# Substitutions in a minibinder against a Death-on-curing family protein

The target was a bacterial Death-on-curing family protein.

Target sequence: MSEPFWLTRPIIVAIHDEQLAIHGGAGGLRDEGMLESALDRPRNKWSYEGAELAELAAAYAYGIARNHPFIDGNKRTSLLALYTFLGVNGVDFNVPEAEAAAIILSLAAGEVSEQSLTRWIKDNWPA

Starting binder sequence: MNGKEFRERINEDHRDDFDKILLRVLKEEAAKFIASGEVKSRGKTDDEMTLEDWEAMVRHKKKALDRILPEMIERVEEIEREKNGEGSQ

Modelled complex:
Amino acid sequence: MSEPFWLTRPIIVAIHDEQLAIHGGAGGLRDEGMLESALDRPRNKWSYEGAELAELAAAYAYGIARNHPFIDGNKRTSLLALYTFLGVNGVDFNVPEAEAAAIILSLAAGEVSEQSLTRWIKDNWPA
Amino acid sequence: MNGKEFRERINEDHRDDFDKILLRVLKEEAAKFIASGEVKSRGKTDDEMTLEDWEAMVRHKKKALDRILPEMIERVEEIEREKNGEGSQ
């Protein structure tokens, strides 16, 4: 697979700040190192595992939701990073919105694995 | 232009401009969403968001994404026309 278009730190922070401006919550980073680790995860999977777009989108969502780099909005940012990554890479990902929200809440709670999230993305891949 | 062709063109020639355009479009769409009065979930943490709030959030992001790729393509083409129109050819 050709190199995907990556979501960089400024983009992820913008997505996060945008969500807090729209919906509310406490702003700011809790741990910058955890943010960098979350953003390294998809790049490492592409480089070392040959991961494709679904796996990479899941890696963004997993890293943000589980590493908890922000004071608030980690779940919102996790879901939006997934949609934004797929969208900017040309994948028009369409699922029932309530289903997407429920899966990210379960991911953050440790009830859904990154692998299960990847499978869910693949099961809902646009035709 | 398909998504694969767009990715390759941006990654080769226009990455820094793409980041700036993406950031600008995201900020513009967020401001429009706030100004629209469509969102009523102000002051909520992640745990306080209702399913309706999550649904509105996703719908808004999807609308923004429907604009992002076409606007990025248009902006890249505009930049390349301006570069070529300066007599570099």

Every structure and binding outcome here was predicted by computation, not measured.

## Val58 to Tyr

Changing binder Val58 to Tyr left computed binding about the same, so the start remained the running best. On helix 3, the tyrosine kept valine's contacts with target Tyr83 and Glu97 and added a hydrogen bond to Asn94. Contacts lost near the binder's N-terminus may have offset that gain.

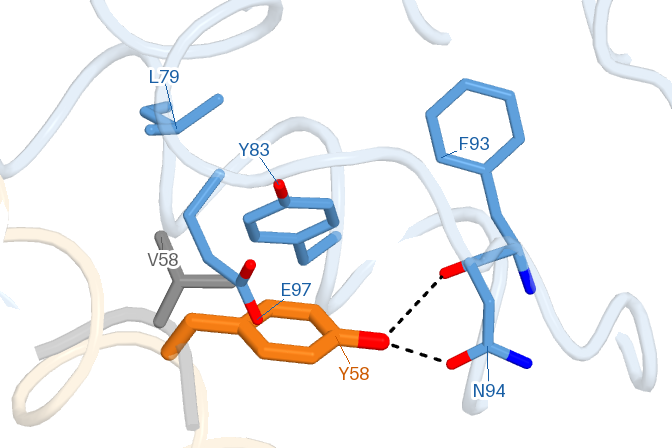
Val58 to Tyr, with the old side chain gray, the new one orange, and target residues, including Tyr83, Asn94 and Glu97, blue. Each close-up shows one of several predicted models, with close polar atoms joined by dashes; some don't hold up in repeat predictions, and the text doesn't count them.

## Asp46 to Glu and Trp54 to Ser

This double mutant ranked level with the start and was dropped. In the binder's loop, Glu46 still hydrogen-bonded to the target backbone and added a salt bridge to target Lys75. On helix 3, the small serine gave up tryptophan's packing against target Lys75, Arg76 and Leu79. The effects may have cancelled.

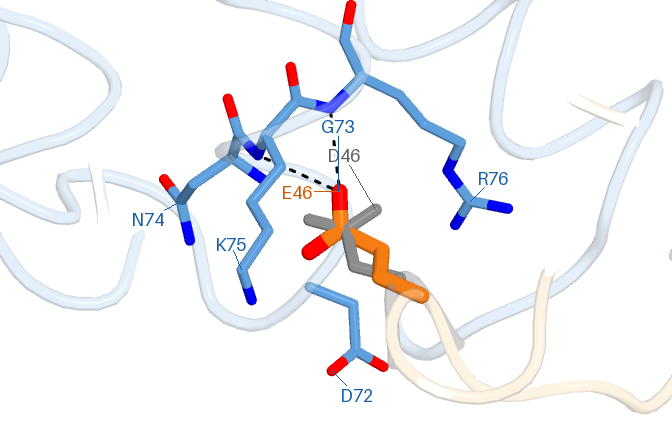
Asp46 to Glu beside target Asp72 through Arg76.

## Trp54 to Tyr and Lys62 to His

The modelled interface improved with these helix 3 substitutions, and the mutant became the running best. Binder Tyr54 kept an aromatic ring against target Lys75, Arg76 and Ala101, exchanging Leu79 for Leu105. Binder His62 lost lysine's salt bridge to target Asp92 and its hydrogen bonds. New contacts elsewhere, with target Ile22, His23 and Ala101, may have helped, but neither substitution could be credited alone.

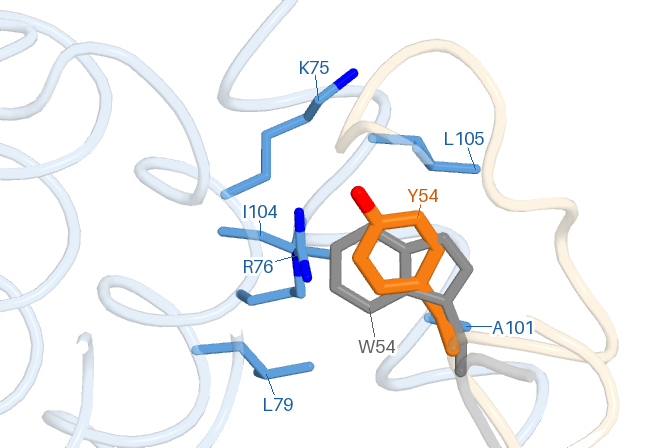
Trp54 to Tyr among target Lys75, Arg76, Leu79, Ala101 and Leu105.

## Gly3 to Arg and His62 to Lys

Computed binding went up with this pair, and both were carried forward alongside Tyr54. On binder helix 1, Arg3 formed a salt bridge with target Asp92, which glycine could not offer. The restored Lys62 bridged to the same carboxylate and hydrogen-bonded to target Asn94 and the Phe93 backbone. Positive charge plausibly suited this patch.

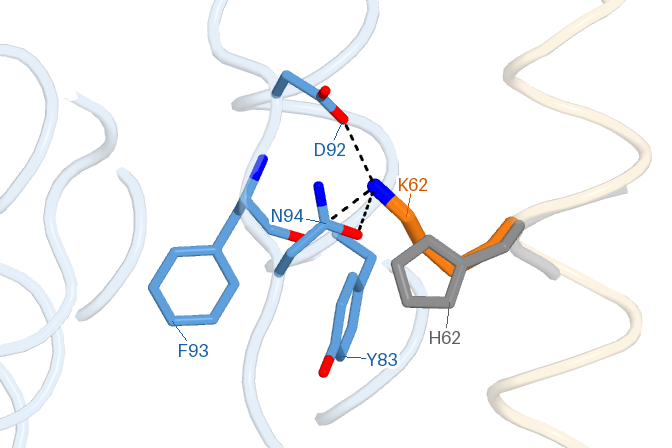
His62 to Lys near target Tyr83, Asp92, Phe93 and Asn94.

## Asp47 to Gln and Leu65 to Thr

The mutant ranked lower than the running best and was set aside. Neutral Gln47 in the binder's loop lost the salt bridge to target Lys75. On helix 3, leucine had rested against target Tyr83 and Thr84, whereas the shorter threonine only grazed Tyr83. Either loss could have been responsible.

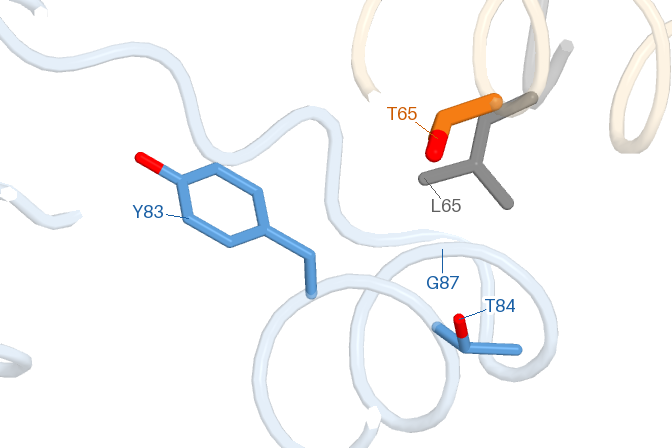
Leu65 to Thr opposite target Tyr83, Thr84 and Gly87.

## Met57 to His and Leu65 to Thr

Predicted affinity was lower for this helix 3 pair, and neither was kept. Binder His57 hydrogen-bonded to target His23 and the Arg76 backbone but lost methionine's contacts with Gln19 and Leu80. Binder Thr65 again failed to reach target Thr84. The new hydrogen bonds apparently did not repay the lost packing.

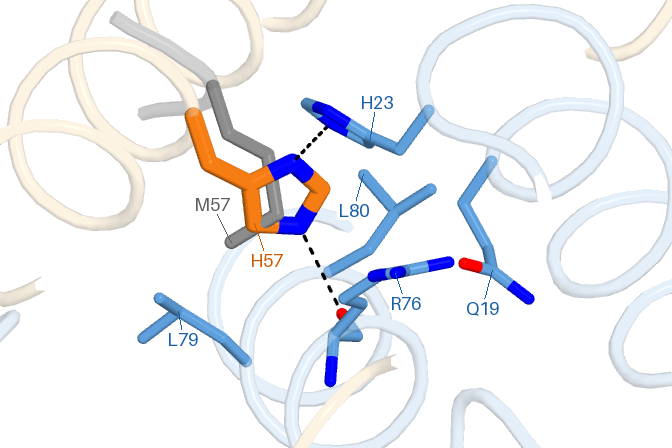
Met57 to His among target Gln19, His23, Arg76 and Leu80.

## Glu55 to Tyr

With binder Glu55 changed to Tyr, the modelled interface deteriorated, so glutamate stayed. The ring on helix 3 retained contact with target Glu97 and Ala98 and reached Ala101. However, binder Leu51 lost Ala101, and binder Asp46 lost a hydrogen bond to target Gly73, suggesting an indirect cost.

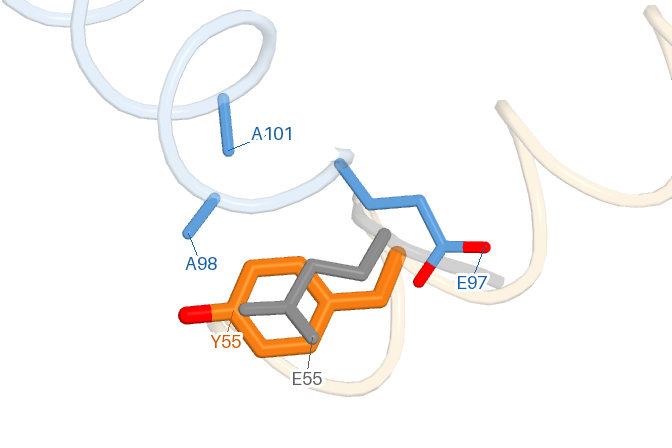
Glu55 to Tyr beside target Glu97, Ala98 and Ala101.

## Asp19 to Met and Asp47 to Gln

These substitutions made little difference to computed binding and were not retained. On binder helix 2, Met19 touched target Ile11 as aspartate had, while binder Gln47 again lost the bridge to target Lys75. Unless methionine compensated, that bridge was dispensable, which pointed to Leu65 to Thr as the earlier liability.

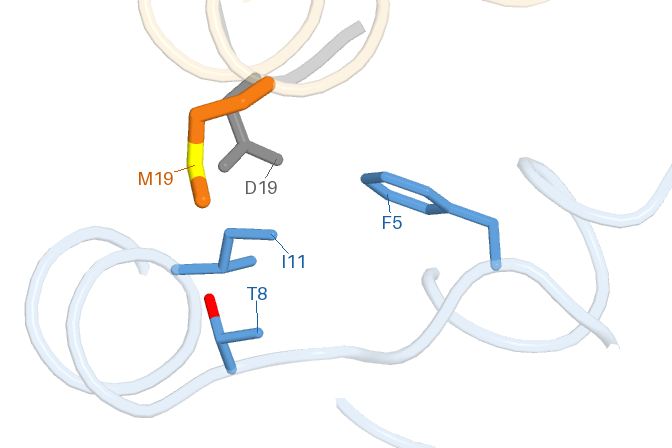
Asp19 to Met near target Phe5, Thr8 and Ile11.

## Glu12 to Gln and Leu22 to Ala

Computed binding went down sharply, and this helix 2 mutant was discarded. Binder Glu12 had only brushed target Trp6, but Leu22 had nestled against target Ile11 and Val88, a hydrophobic surface that alanine scarcely reached. Shortening the leucine was the likelier cause, though it was not tested alone.

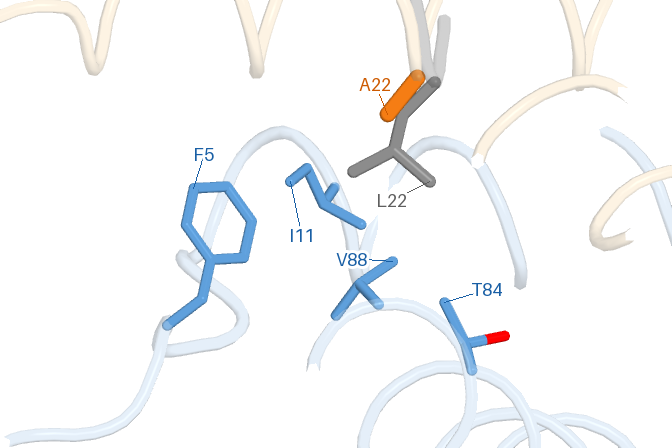
Leu22 to Ala facing target Phe5, Ile11, Thr84 and Val88.

## Asp19 to Ser and Tyr54 to Trp

Predicted affinity was essentially unchanged, and the running best stood. Binder Ser19 largely withdrew from target Ile11, while Trp54 kept tyrosine's partners and added target Leu79. Either aromatic seemed acceptable here, a reason for caution in crediting tyrosine with the earlier gain.

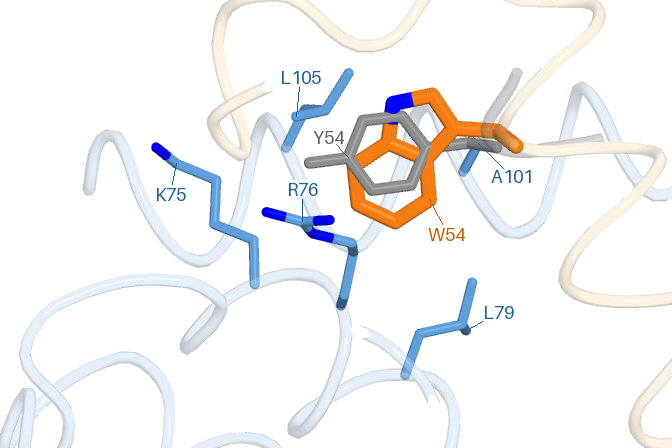
Tyr54 to Trp among target Lys75, Arg76, Leu79, Ala101 and Leu105.

## Arg7 to Ala and Leu23 to Lys

This mutant ranked far lower and was rejected. On binder helix 1, Ala7 lost arginine's contacts with target Leu53 and Asn89. On helix 2, Lys23 kept target Ile11 and added Pro10, but brought a charge to nonpolar neighbours. Binder Leu22 also lost target Val88. Either substitution could have weakened the modelled packing.

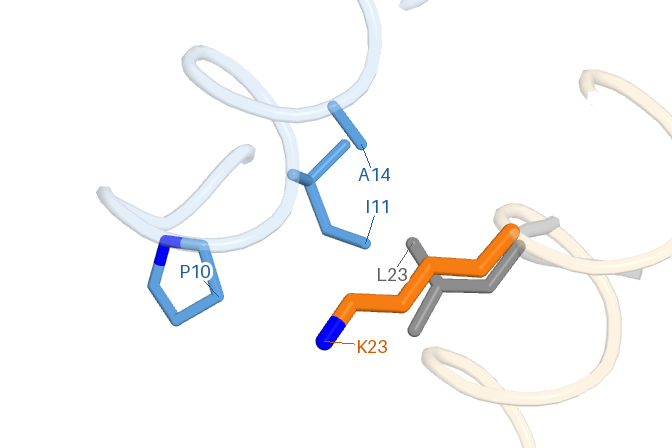
Leu23 to Lys beside target Pro10, Ile11 and Ala14.

## Lys61 to Phe

Changing binder Lys61 to Phe gave higher predicted affinity and a new running best. In the preceding design, this helix 3 lysine lay against target Leu80 without a salt bridge. Phenylalanine kept Leu80 and reached target Ile15, so its nonpolar ring probably suited these hydrophobic residues better than a charged chain.

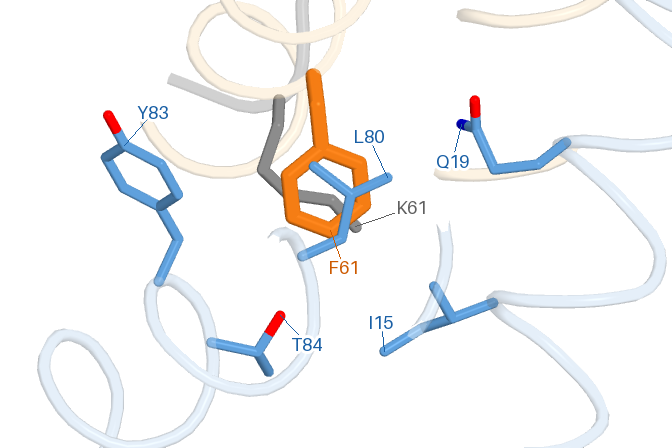
Lys61 to Phe among target Ile15, Gln19, Leu80 and Tyr83.

## Lys27 to Glu

Binder Lys27 to Glu ranked lower and was not adopted. Both side chains on helix 2 made only glancing contact with target Glu18, so direct contacts did not explain the result. Longer-range repulsion between the glutamates was one possibility.

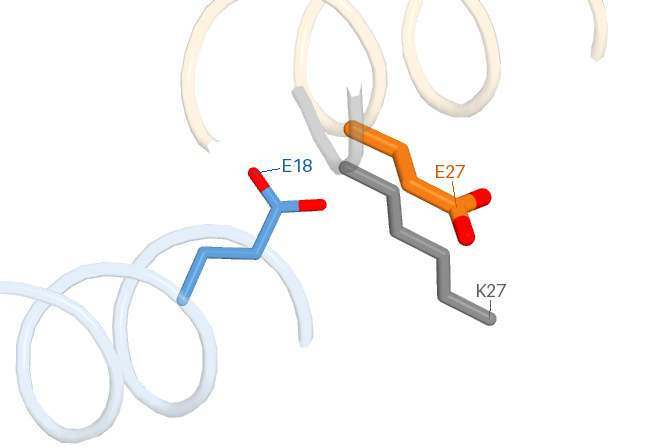
Lys27 to Glu near target Glu18.

## Arg15 to Tyr

The modelled interface held steady when binder Arg15 became Tyr, and arginine was retained. Both residues on helix 2 touched target Phe5 and hydrogen-bonded to the Trp6 backbone. The ring's extra contacts with target Trp6 and Thr8 brought no evident benefit.

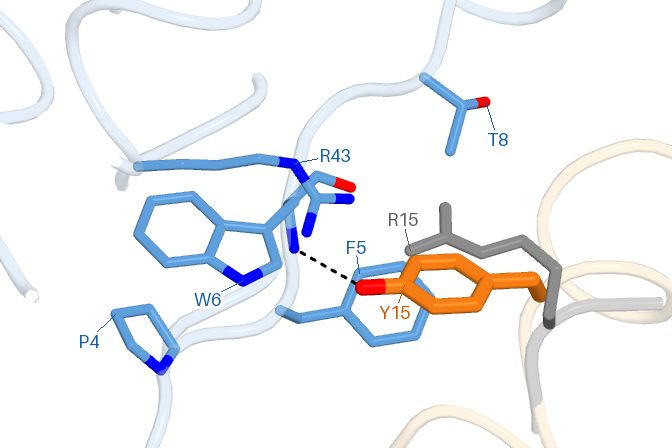
Arg15 to Tyr beside target Phe5, Trp6 and Thr8.

## Leu26 to Arg

Computed binding went down with binder Leu26 to Arg, so leucine stayed on helix 2. Arginine kept the contacts with target Ile15 and Glu18 and added a salt bridge to the latter, but binder Phe61 lost Ile15. Disturbing that hydrophobic cluster may have cost more than the bridge supplied.

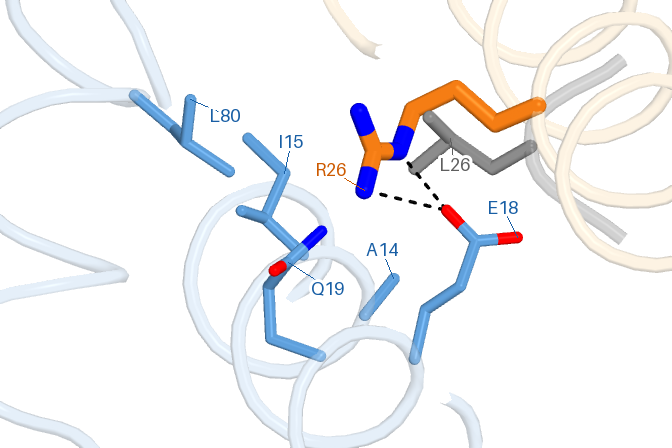
Leu26 to Arg near target Ile15, Glu18 and Leu80.

## Met57 to Tyr

Binder Met57 to Tyr made the modelled interface deteriorate severely and was discarded. Tyrosine hydrogen-bonded to target Glu18 and reached Ile22 and His23, but left Leu79. The binder's loop also lost hydrogen bonds to target His23 and Gly73. A rigid ring probably fitted poorly where flexible methionine had sat.

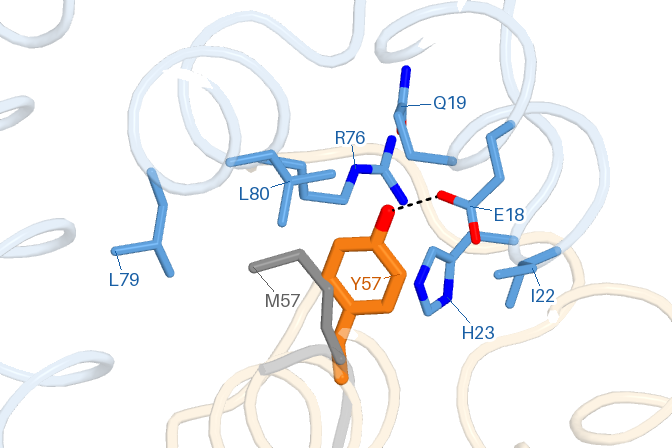
Met57 to Tyr among target Glu18, Ile22, His23, Arg76 and Leu79.

## Met49 to Trp and Met57 to Phe

Predicted affinity was lower with both methionines replaced, and the running best stood. In the binder's loop, Trp49 kept the contacts with target His23 and Arg76. Binder Phe57 traded target Leu79 for His23, and the loop lost its backbone hydrogen bonds to His23. Although Trp49 may have contributed, every ring tried at position 57 met His23 and accompanied a decline, suggesting crowding.

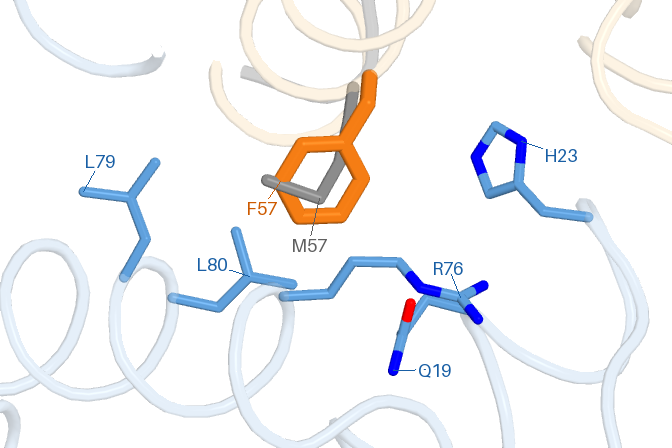
Met57 to Phe among target Gln19, His23, Arg76, Leu79 and Leu80.

## Phe18 to Tyr and Leu26 to Glu

This helix 2 mutant ranked lower and was dropped. Binder Tyr18 kept target Phe5 but lost Ile11 and Val88. Binder Glu26 still touched target Ile15 but placed a negative charge near Glu18. Both substitutions added polarity to a largely hydrophobic face, and their effects could not be separated.

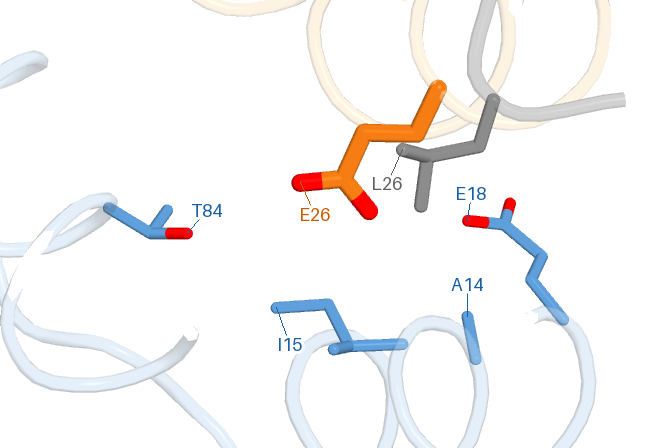
Leu26 to Glu beside target Ala14, Ile15 and Glu18.

## The resulting design

The overall best carried Gly3 to Arg, Trp54 to Tyr and Lys61 to Phe, and ranked far higher than the start, with a confidently predicted interface.

Final binder sequence: MNRKEFRERINEDHRDDFDKILLRVLKEEAAKFIASGEVKSRGKTDDEMTLEDYEAMVRHFKKALDRILPEMIERVEEIEREKNGEGSQ

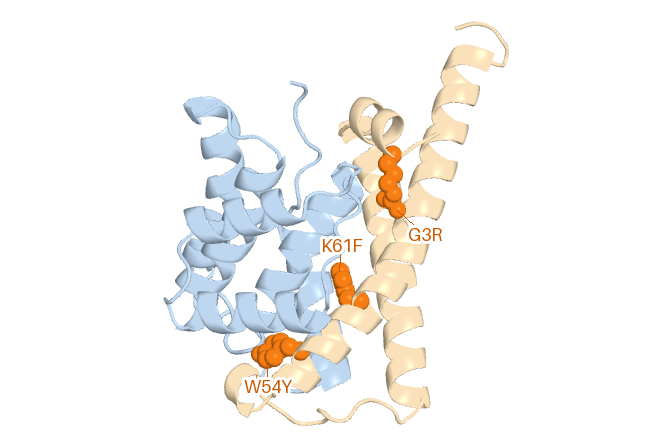
The whole final complex, with the target pale blue, the binder pale orange, and side chains that differ from the start as orange spheres.

## What this target wants from a binder

The predictions favored hydrophobic side chains across binder helices 2 and 3: Phe18 and Leu22 around target Ile11, Leu26 and Phe61 around target Ile15, and Leu65 against target Tyr83 and Thr84. They preferred flexible methionine at binder position 57, against target Leu79 and Leu80, and accepted either tyrosine or tryptophan at 54.

Around that core, they favored binder Arg3 and Lys62, tested together, near target Asp92. The best design also kept an acidic residue at binder position 46, engaging target Arg76 and the neighbouring backbone.

The predictions argued against rings at binder position 57, charge at 26, glutamate at 27 and tyrosine at 55. Paired substitutions also cautioned against shrinking Arg7, Leu22 or Leu65, or making Phe18 or Leu23 more polar. Overall, they favored preserving nonpolar packing over adding a hydrogen bond or salt bridge at its expense.